The target is a BON domain protein from Planctomycetia: MVLGKPVPDKTLLRSVTQKISQRSGGSGSKVVASVNGGVVTLTGVLGQEYQRRPLLSSMSGISGVRRTVDQMTVAPPKKREQ

The starting antibody Fv, numbered sequentially along each chain: VH: QVQLVQSGAEVKKPGSSVKVSCKASGGNFAKDIFSWVRQAPGQGLEWMGSIIHILDYTNYAQKFQGRVTITADESTSTAYMELSSLRSEDTAVYYCARSDMLGRTHWGQGTLVTVSS VL: DIQMTQSPSSVSASVGDRVTITCRASQGISSSLNWYQQKPGKAPKLLIYAADFLDSGVPSRFSGSGSGTDFTLTISSLQPEDFATYYCQQLRNYYTFGQGTKVEIK

The two are predicted to dock like this:
């Protein structure tokens, strides 16, 4: 491993995307990631607020992630009309 | 690179509607966030709403809920904003803005909409 | 929605001055905050994204800091071309703007 060389953003994006798929498959969440210089940005809609912390925590465990930016919101309760 | 070209200025009567277009080039149209932001003369920037096509997600500022419709046409790479029931206080420059998933944002040139009775 | 409060509303400053503009969110927004510069008759121009990343081509005298609710834009040595209005915008939800800070010549 080259000392001081960061994980390529494309490689990091693949790892992050796989982790998101593992943690949010079938959960009603729609979350996508972007990576720049080891900074992961999560954008999208969570089904429930309790899903936020585990997802963010799983990002920090991925080799090469320097910081995670949280751009996720929680979907409002569905309206039964309209 | 990334460019946003908006439709031309419009003069409207109260009670009518306006539809402003925003043609995008470059980037990933479906994945990017398209926002509509207006600025009345001498005033600040006011977010009206946004669309993320790939997520099938549209969100509006509460102030404009019921009067604004934001859409996207991936086949033409064009976003639209329609504002109905126009009033004189809707006179403003209307901007489209395009943000990638990192938040890097590019702006269209603006479209002046004048509402006069 | 998330309210963004900028201060000050205006600053009167001289070329070479250090200018600091703050933006406070009514709830936590992580680092999901952009800073824009706008000159009269022009579209806003991105300066800083994700709280502290400098956009391409933006001079290094501009810097951003903060996370959570409190954010700062700093111009380390004001130049003639920096007299403008500056806005923050949060991108967490409802993408609201601060009310703007006008930087004008003393």
């Amino acid at each position: 491993m080259v000392l001081g060389k960061p994980v390529p953003d494309k490689t990091l994006l693949r790892s992050v995307t796989q982790k998101i798929s593992q943690r949010s498959g079938g959960s009603g969440s729609k979350v996508v990631a972007s990576v720049n210089g080891g900074v992961v940005t999560l954008t999208g809609v969570l089904g429930q607020e309790y899903q936020r912390r585990p997802l963010l925590s799983s990002m920090s465990g991925i080799s090469g992630v320097r910081r995670t930016v949280d751009q996720m919101t929680v979907a409002p309760p569905k309206k039964r009309e309209q | 690179q990334v460019q946003l070209v908006q439709s031309g200025a419009e003069v409207k009567k109260p009670g009518s509607s306006v539809k402003v277009s925003c043609k995008a080039s470059g980037g990933n149209f479906a994945k990017d966030i398209f926002s509509w932001v207006r600025q009345a003369p001498g005033q600040g920037l006011e977010w009206m709403g946004s669309i993320i096509h790939i997520l099938d997600y549209t969100n509006y500022a509460q102030k404009f809920q019921g009067r604004v419709t934001i859409t996207a046409d991936e086949s033409t790479s064009t976003a639209y904003m329609e504002l109905s029931s126009l009033r004189s206080e809707d006179t403003a420059v209307y901007y489209c803005a395009r943000s990638d998933m990192l938040g890097r944002t590019h702006w269209g040139q603006g479209t002046l909409v004048t509402v006069s009775s | 929605d998330i309210q963004m409060t900028q201060s000050p509303s205006s600053v009167s400053a001289s070329v070479g001055d250090r200018v600091t503009i703050t933006c406070r969110a009514s709830q936590g927004i992580s680092s999901s905050l952009n800073w824009y510069q706008q000159k009269p008759g022009k579209a806003p121009k991105l300066l800083i994204y994700a709280a502290d990343f400098l956009d391409s081509g933006v001079p290094s005298r501009f810097s951003g800091s903060g996370s959570g609710t409190d954010f700062t834009l700093t111009i380390s040595s004001l130049q003639p071309e920096d007299f403008a209005t500056y806005y923050c915008q949060q991108l967490r939800n409802y993408y609201t703007f601060g009310q703007g800070t006008k930087v004008e010549i003393k």

The structures and binding effects described here may be plausible, but all are computed rather than measured.

## Variant 1

Heavy L102→Y + light N93→T changes both CDR3 loops. The leucine rests against target S34, V35 and N36, and the asparagine hydrogen-bonds to target T73. The modelled interface deteriorates, so the starting design remains the parent sequence. No reliable binding pose emerges, and either mutation could be responsible.

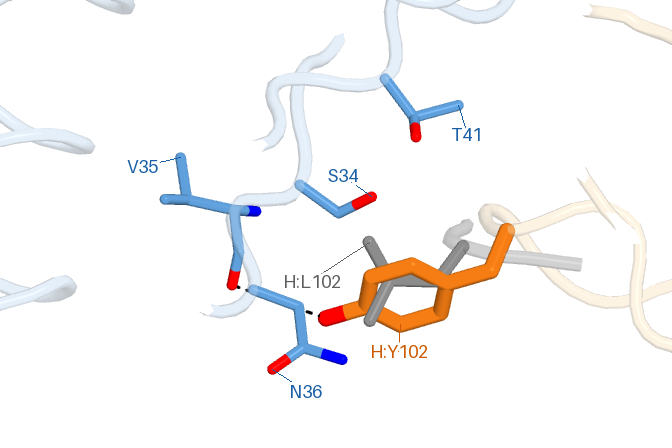
Heavy L102→Y beside target S34, V35 and N36, with the old side chain gray, the new one orange and target residues blue. Only one of the repeated predictions is pictured each time, with dashes for its possible hydrogen bonds; the text counts only contacts that most of the models share.

## Variant 2

Heavy M101→K + heavy L102→Y + light F53→Y + light R92→H alters both chains. Heavy M101 contacts target V32 and T43, heavy L102 covers target S34 to N36, and light F53 meets target V39. Light R92 forms a salt bridge with target D70 and a hydrogen bond to the target M72 backbone. The variant comes out far behind in the prediction, with its placement uncertain. Putting a charge against valine or giving up the salt bridge may contribute.

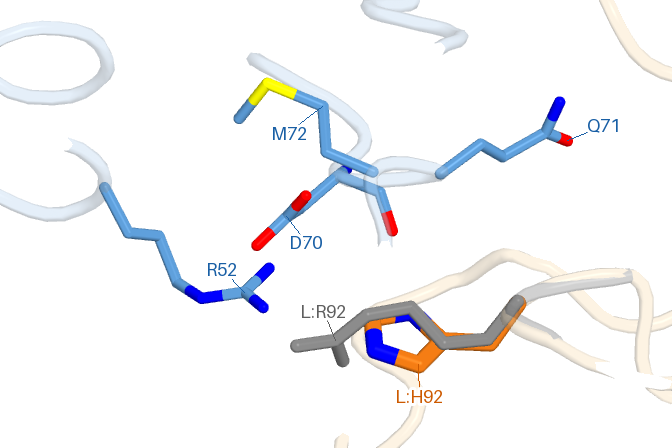
Light R92→H, overlaid on the parent pose, near target R52, D70 and M72.

## Variant 3

Heavy M101→L + light R92→Q replaces the methionine on target V32 and T43, and the arginine that pairs with target D70 but also lies near positively charged target R52. The modelled interaction gets stronger, and this becomes the parent sequence. Leucine keeps the methionine's contacts, while glutamine hydrogen-bonds to the target D70 backbone. A less flexible hydrophobic side chain or relief of charge repulsion could help, but their effects cannot be separated.

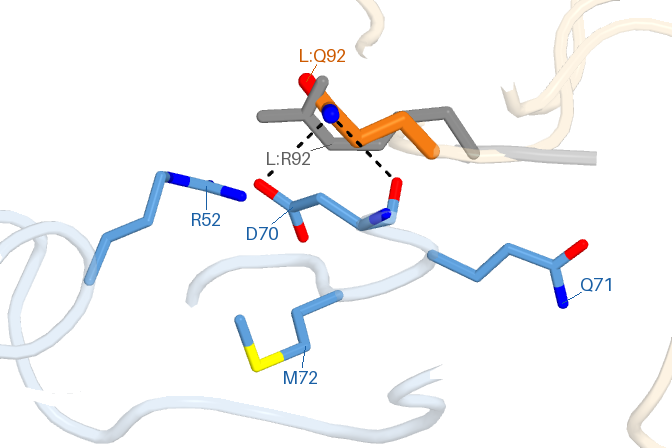
Light R92→Q among target R52, D70, Q71 and M72.

## Variant 4

Heavy Y57→E exchanges the CDR-H2 ring lying against target V45 for an acid. This is predicted to be strongly deleterious, and the complex has no dependable pose. A carboxylate is costly to strip of water and probably makes a poor partner for valine compared with a broad aromatic face.

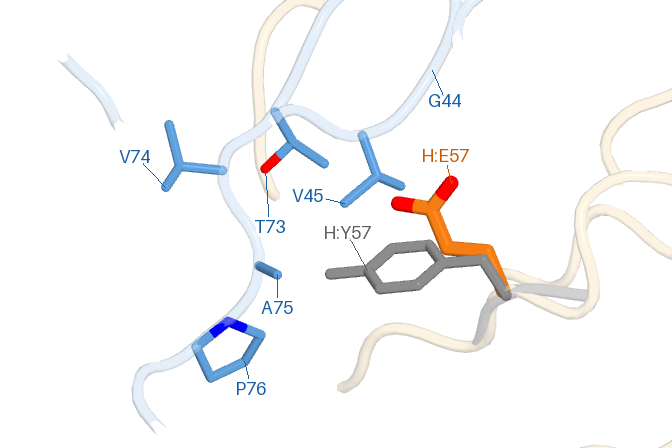
Heavy Y57→E, superimposed on the parent pose, near target G44 and V45.

## Variant 5

Heavy L101→Q + light S32→N introduces two amides. The leucine touches target V32 and T43, and the serine hydrogen-bonds to target Q71. The modelled interface deteriorates sharply. New contacts cannot be assigned, so it is unclear whether glutamine fits poorly in this version of CDR-H3 or asparagine crowds the serine's site.

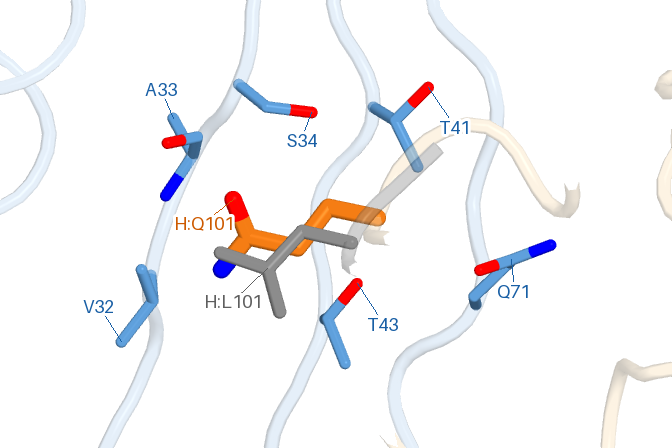
Heavy L101→Q near target V32, S34 and T43.

## Variant 6

Heavy L102→E + light D52→N affects a leucine lying on target S34 and N36 and an aspartate salt-bridged to target R67. The modelled interaction gets much weaker, with no well-defined arrangement. Asparagine cannot complement arginine's charge, which is one plausible cost. Placing glutamate against uncharged target residues may be another.

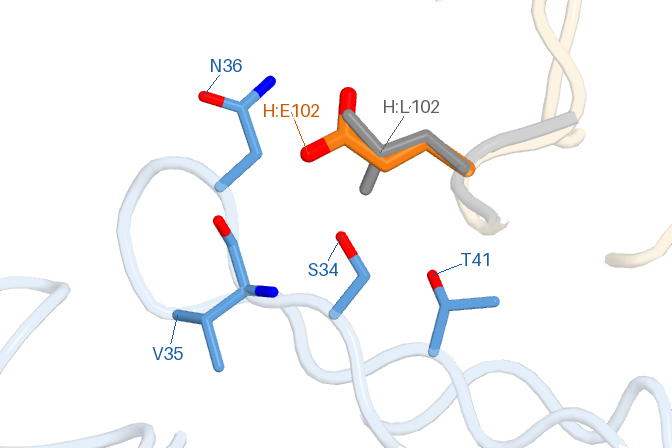
Heavy L102→E, overlaid on the parent pose, beside target S34 and N36.

## Variant 7

The mutations are heavy L101→F + light S31→L + light Y49→H + light F53→K. In that order, the original residues contact target V32 and T43, rest on target V69, graze target N36 and lie against target V39. The combination falls far behind in the prediction and cannot be placed reliably. Bulkier side chains may crowd the target's strands, and lysine may suit valine less than phenylalanine does.

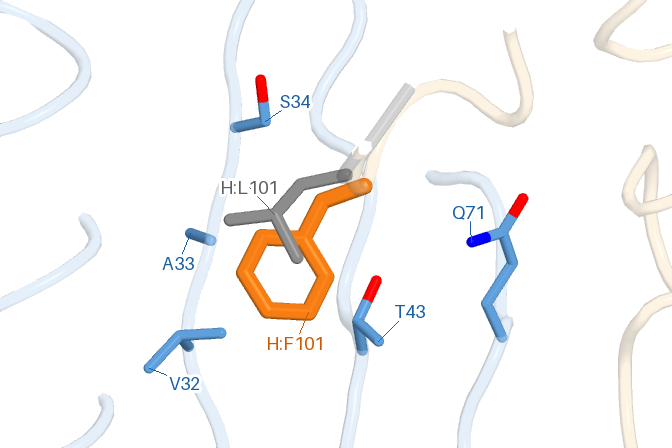
Heavy L101→F, set on the parent pose, near target V32, T43 and Q71.

## Variant 8

Heavy L101→V + light S30→H shortens the side chain facing target V32 and T43, and replaces a serine hydrogen-bonded to the target D70 backbone. The pair is predicted to be highly deleterious. The geometry is unresolved, but valine's branching near the backbone might constrain the loop, or histidine might not fit the serine's space.

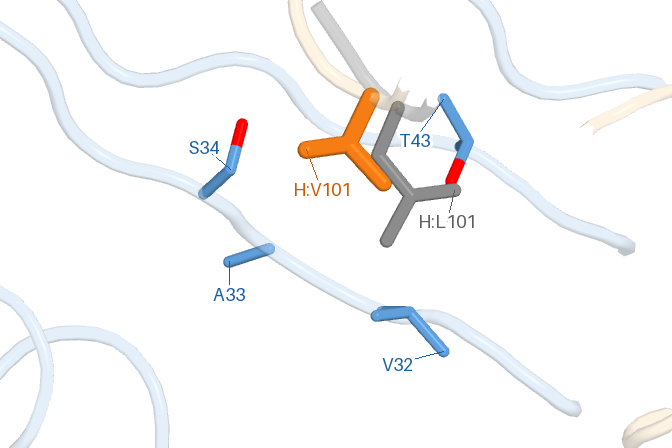
Heavy L101→V facing target V32, A33, S34 and T43.

## Variant 9

Heavy Y57→G + light S31→Y removes the ring on target V45 and adds one where serine meets target V69. The modelled interface deteriorates severely, leaving no trustworthy pose. As in variant 4, lost tyrosine packing is a likely cause, though the extra light-chain bulk may also matter.

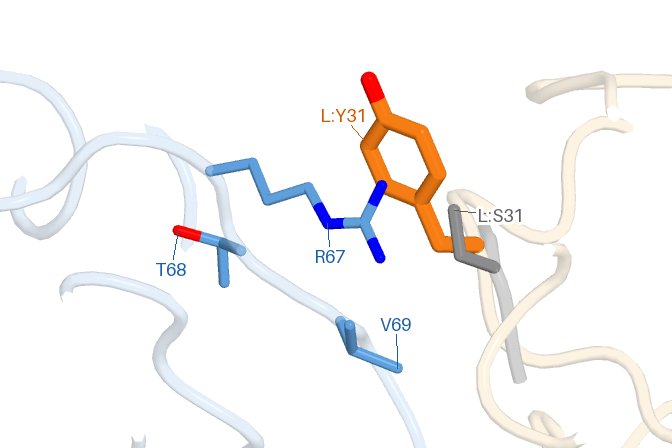
Light S31→Y alongside target R67, T68 and V69.

## Variant 10

Heavy L101→P puts proline where leucine contacts target V32 and T43. The modelled interaction gets weaker. Proline only brushes target S34, T41, T43 and Q71. Its ring restricts the backbone and removes the amide hydrogen, so it probably gives up leucine's packing with little in return.

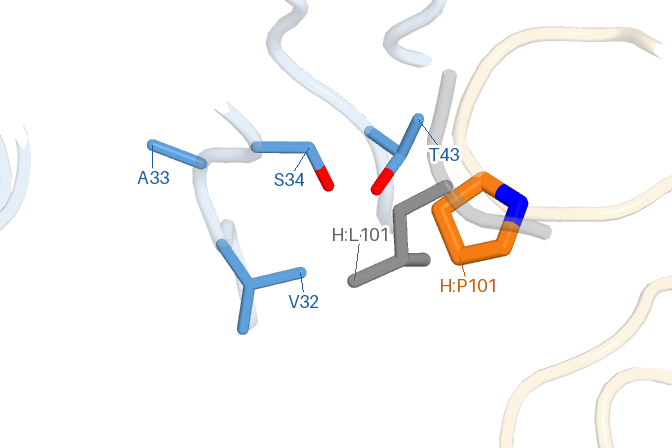
Heavy L101→P near target V32, S34 and T43.

## Variant 11

Heavy L101→Q + heavy G103→L + light S30→G + light Q92→H spans three loops. Heavy L101 sits on target V32 and T43, heavy G103 has no consistent target contact, and both light residues hydrogen-bond to the target D70 backbone. In the prediction, the variant comes out far behind. Its binding mode is uncertain, though disturbing those hydrogen bonds or losing a flexible CDR-H3 glycine could be costly.

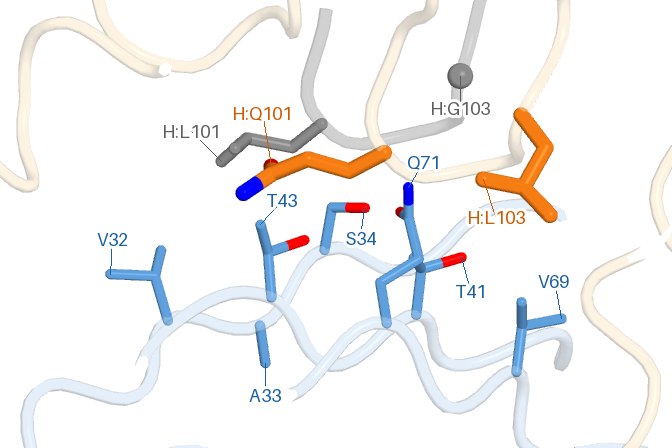
Heavy L101→Q + heavy G103→L with target V32, S34, T41 and T43.

## Variant 12

Heavy L102→G removes the side chain resting on target S34 and N36. This is predicted to be beneficial, and the mutation joins the parent sequence. The glycine backbone hydrogen-bonds to target S34. Less bulk and more backbone freedom probably let the loop approach this polar strand residue, a reading consistent with the setbacks for variants carrying tyrosine or glutamate here.

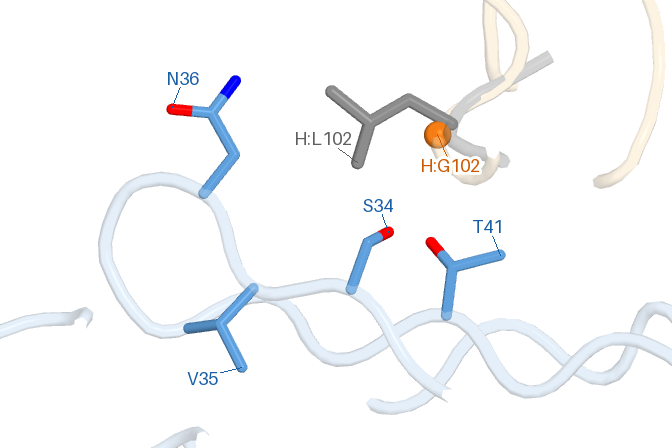
Heavy L102→G beside target S34, V35 and N36.

## Variant 13

Heavy I33→M + heavy L101→Q + light Q92→R includes a return to the starting arginine. Heavy I33 grazes target T43 and Q71, heavy L101 contacts target V32 and T43, and light Q92 engages target Q71 and the D70 backbone. The modelled interface improves, and all three mutations are carried forward.

Heavy Q101 reaches target L13 on a helix and forms a backbone-to-backbone hydrogen bond with target V35, while heavy I52 takes over the packing on target V32 and T43. Heavy M33 only skims target T43. Light R92 regains its bonds to target D70 and M72, despite nearby target R52. The hydrogen bonds from heavy G102 and light S30 disappear.

Heavy Q101 also appears in variants 5 and 11, both with leucine next to it. The neighbouring glycine may now permit a different loop arrangement, although the accompanying mutations differ too.

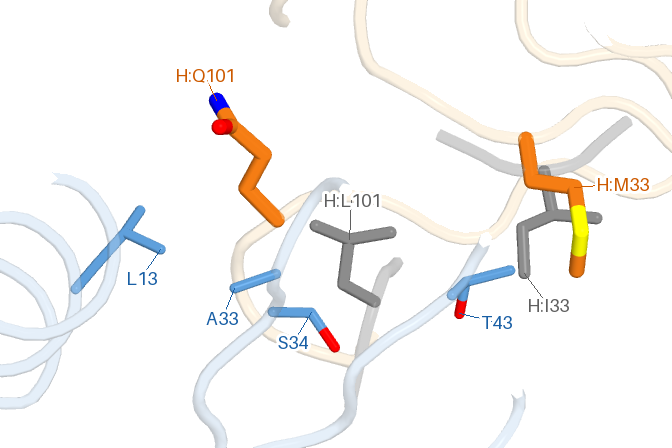
Heavy L101→Q + heavy I33→M near target L13, A33, S34 and T43, with the previous binder overlaid on the new pose.

## Variant 14

Light A50→I enlarges a CDR-L2 residue whose backbone hydrogen-bonds to target R67. The modelled interaction gets far weaker, and the parent sequence stays unchanged. Isoleucine loses that bond and makes only glancing contact with target V39, T41, R67 and V69. Light Y49 loses its hold on target V39 and the N36 backbone. Gains elsewhere, including a hydrogen bond from light S31 to target R67, do not compensate. The branched side chain probably shifts a closely fitted patch.

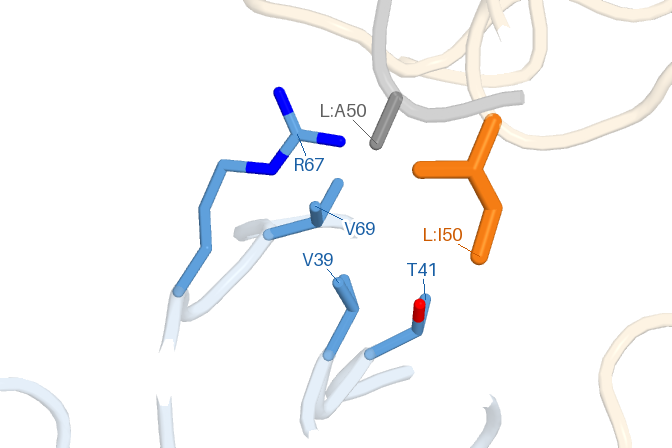
Light A50→I among target V39, T41, R67 and V69.

## Variant 15

The mutations are heavy I54→L + heavy L55→A + heavy S99→R + light Y95→F. Heavy L55 lies along target K30 to V32, with a backbone hydrogen bond to K30. Heavy I54 grazes target V32, light Y95 brushes target T43 and Q71, and heavy S99 has no persistent contact. The variant comes out ahead in the prediction and becomes the parent sequence.

Heavy R99 hydrogen-bonds to target T43 and Q71. Heavy A55 retains only packing against target K30, which now forms a salt bridge with heavy D56, and heavy Y57 extends onto target T43. Heavy L54 and light F95 make marginal contacts, and light R92 loses its bond to target M72. Arginine's reach and the new charge pair plausibly outweigh the losses, but no mutation is tested alone.

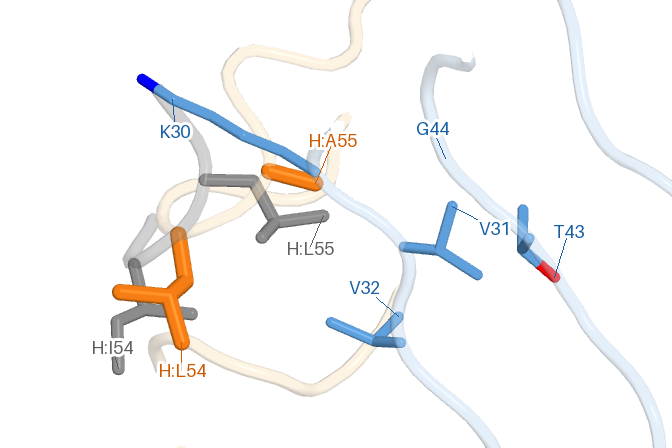
Heavy L55→A + heavy I54→L near target K30, V31 and V32.

## Final design and what the predictions favor

Variant 15 is the best overall, far ahead of the starting design in the prediction and with a confidently modelled interface: VH: QVQLVQSGAEVKKPGSSVKVSCKASGGNFAKDMFSWVRQAPGQGLEWMGSIIHLADYTNYAQKFQGRVTITADESTSTAYMELSSLRSEDTAVYYCARRDQGGRTHWGQGTLVTVSS VL: DIQMTQSPSSVSASVGDRVTITCRASQGISSSLNWYQQKPGKAPKLLIYAADFLDSGVPSRFSGSGSGTDFTLTISSLQPEDFATYYCQQLRNYFTFGQGTKVEIK

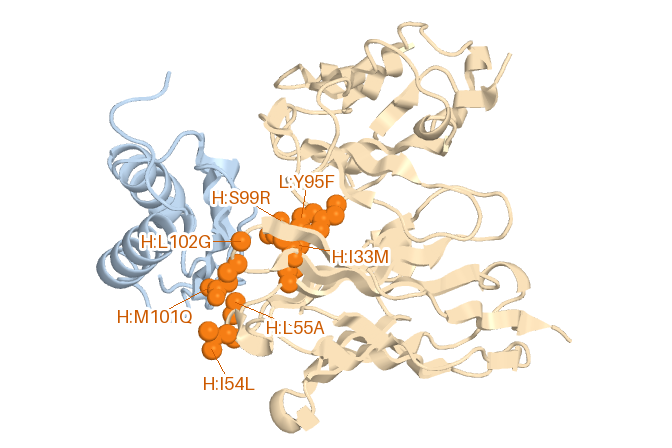
The final complex, with the target pale blue, the binder pale orange and side chains that differ from the start as orange spheres.

The predictions favor aromatic or aliphatic side chains over the target's valines: heavy Y57 on V45, heavy I52 on V32, and light Y49 and F53 on V39. Of these, only heavy Y57 is probed by a single mutation. They also favor complementary charges, with heavy D56 at target K30, light D52 at target R67 and light R92 at target D70, although glutamine is workable at that last position.

Hydrogen bonds complete the modelled interface. The long side chain of heavy R99 reaches target T43 and Q71, light S32 also meets target Q71, and heavy Q101 pairs its backbone with target V35. Small residues are favored at heavy 102 and light 50, probably because they allow a close approach.

The clearest things to avoid are an acid at heavy 57, proline at heavy 101 and branched bulk at light 50. Enlarging light S30, S31 or S32, or neutralizing light D52, is also disfavored, though that evidence comes only from combined mutations.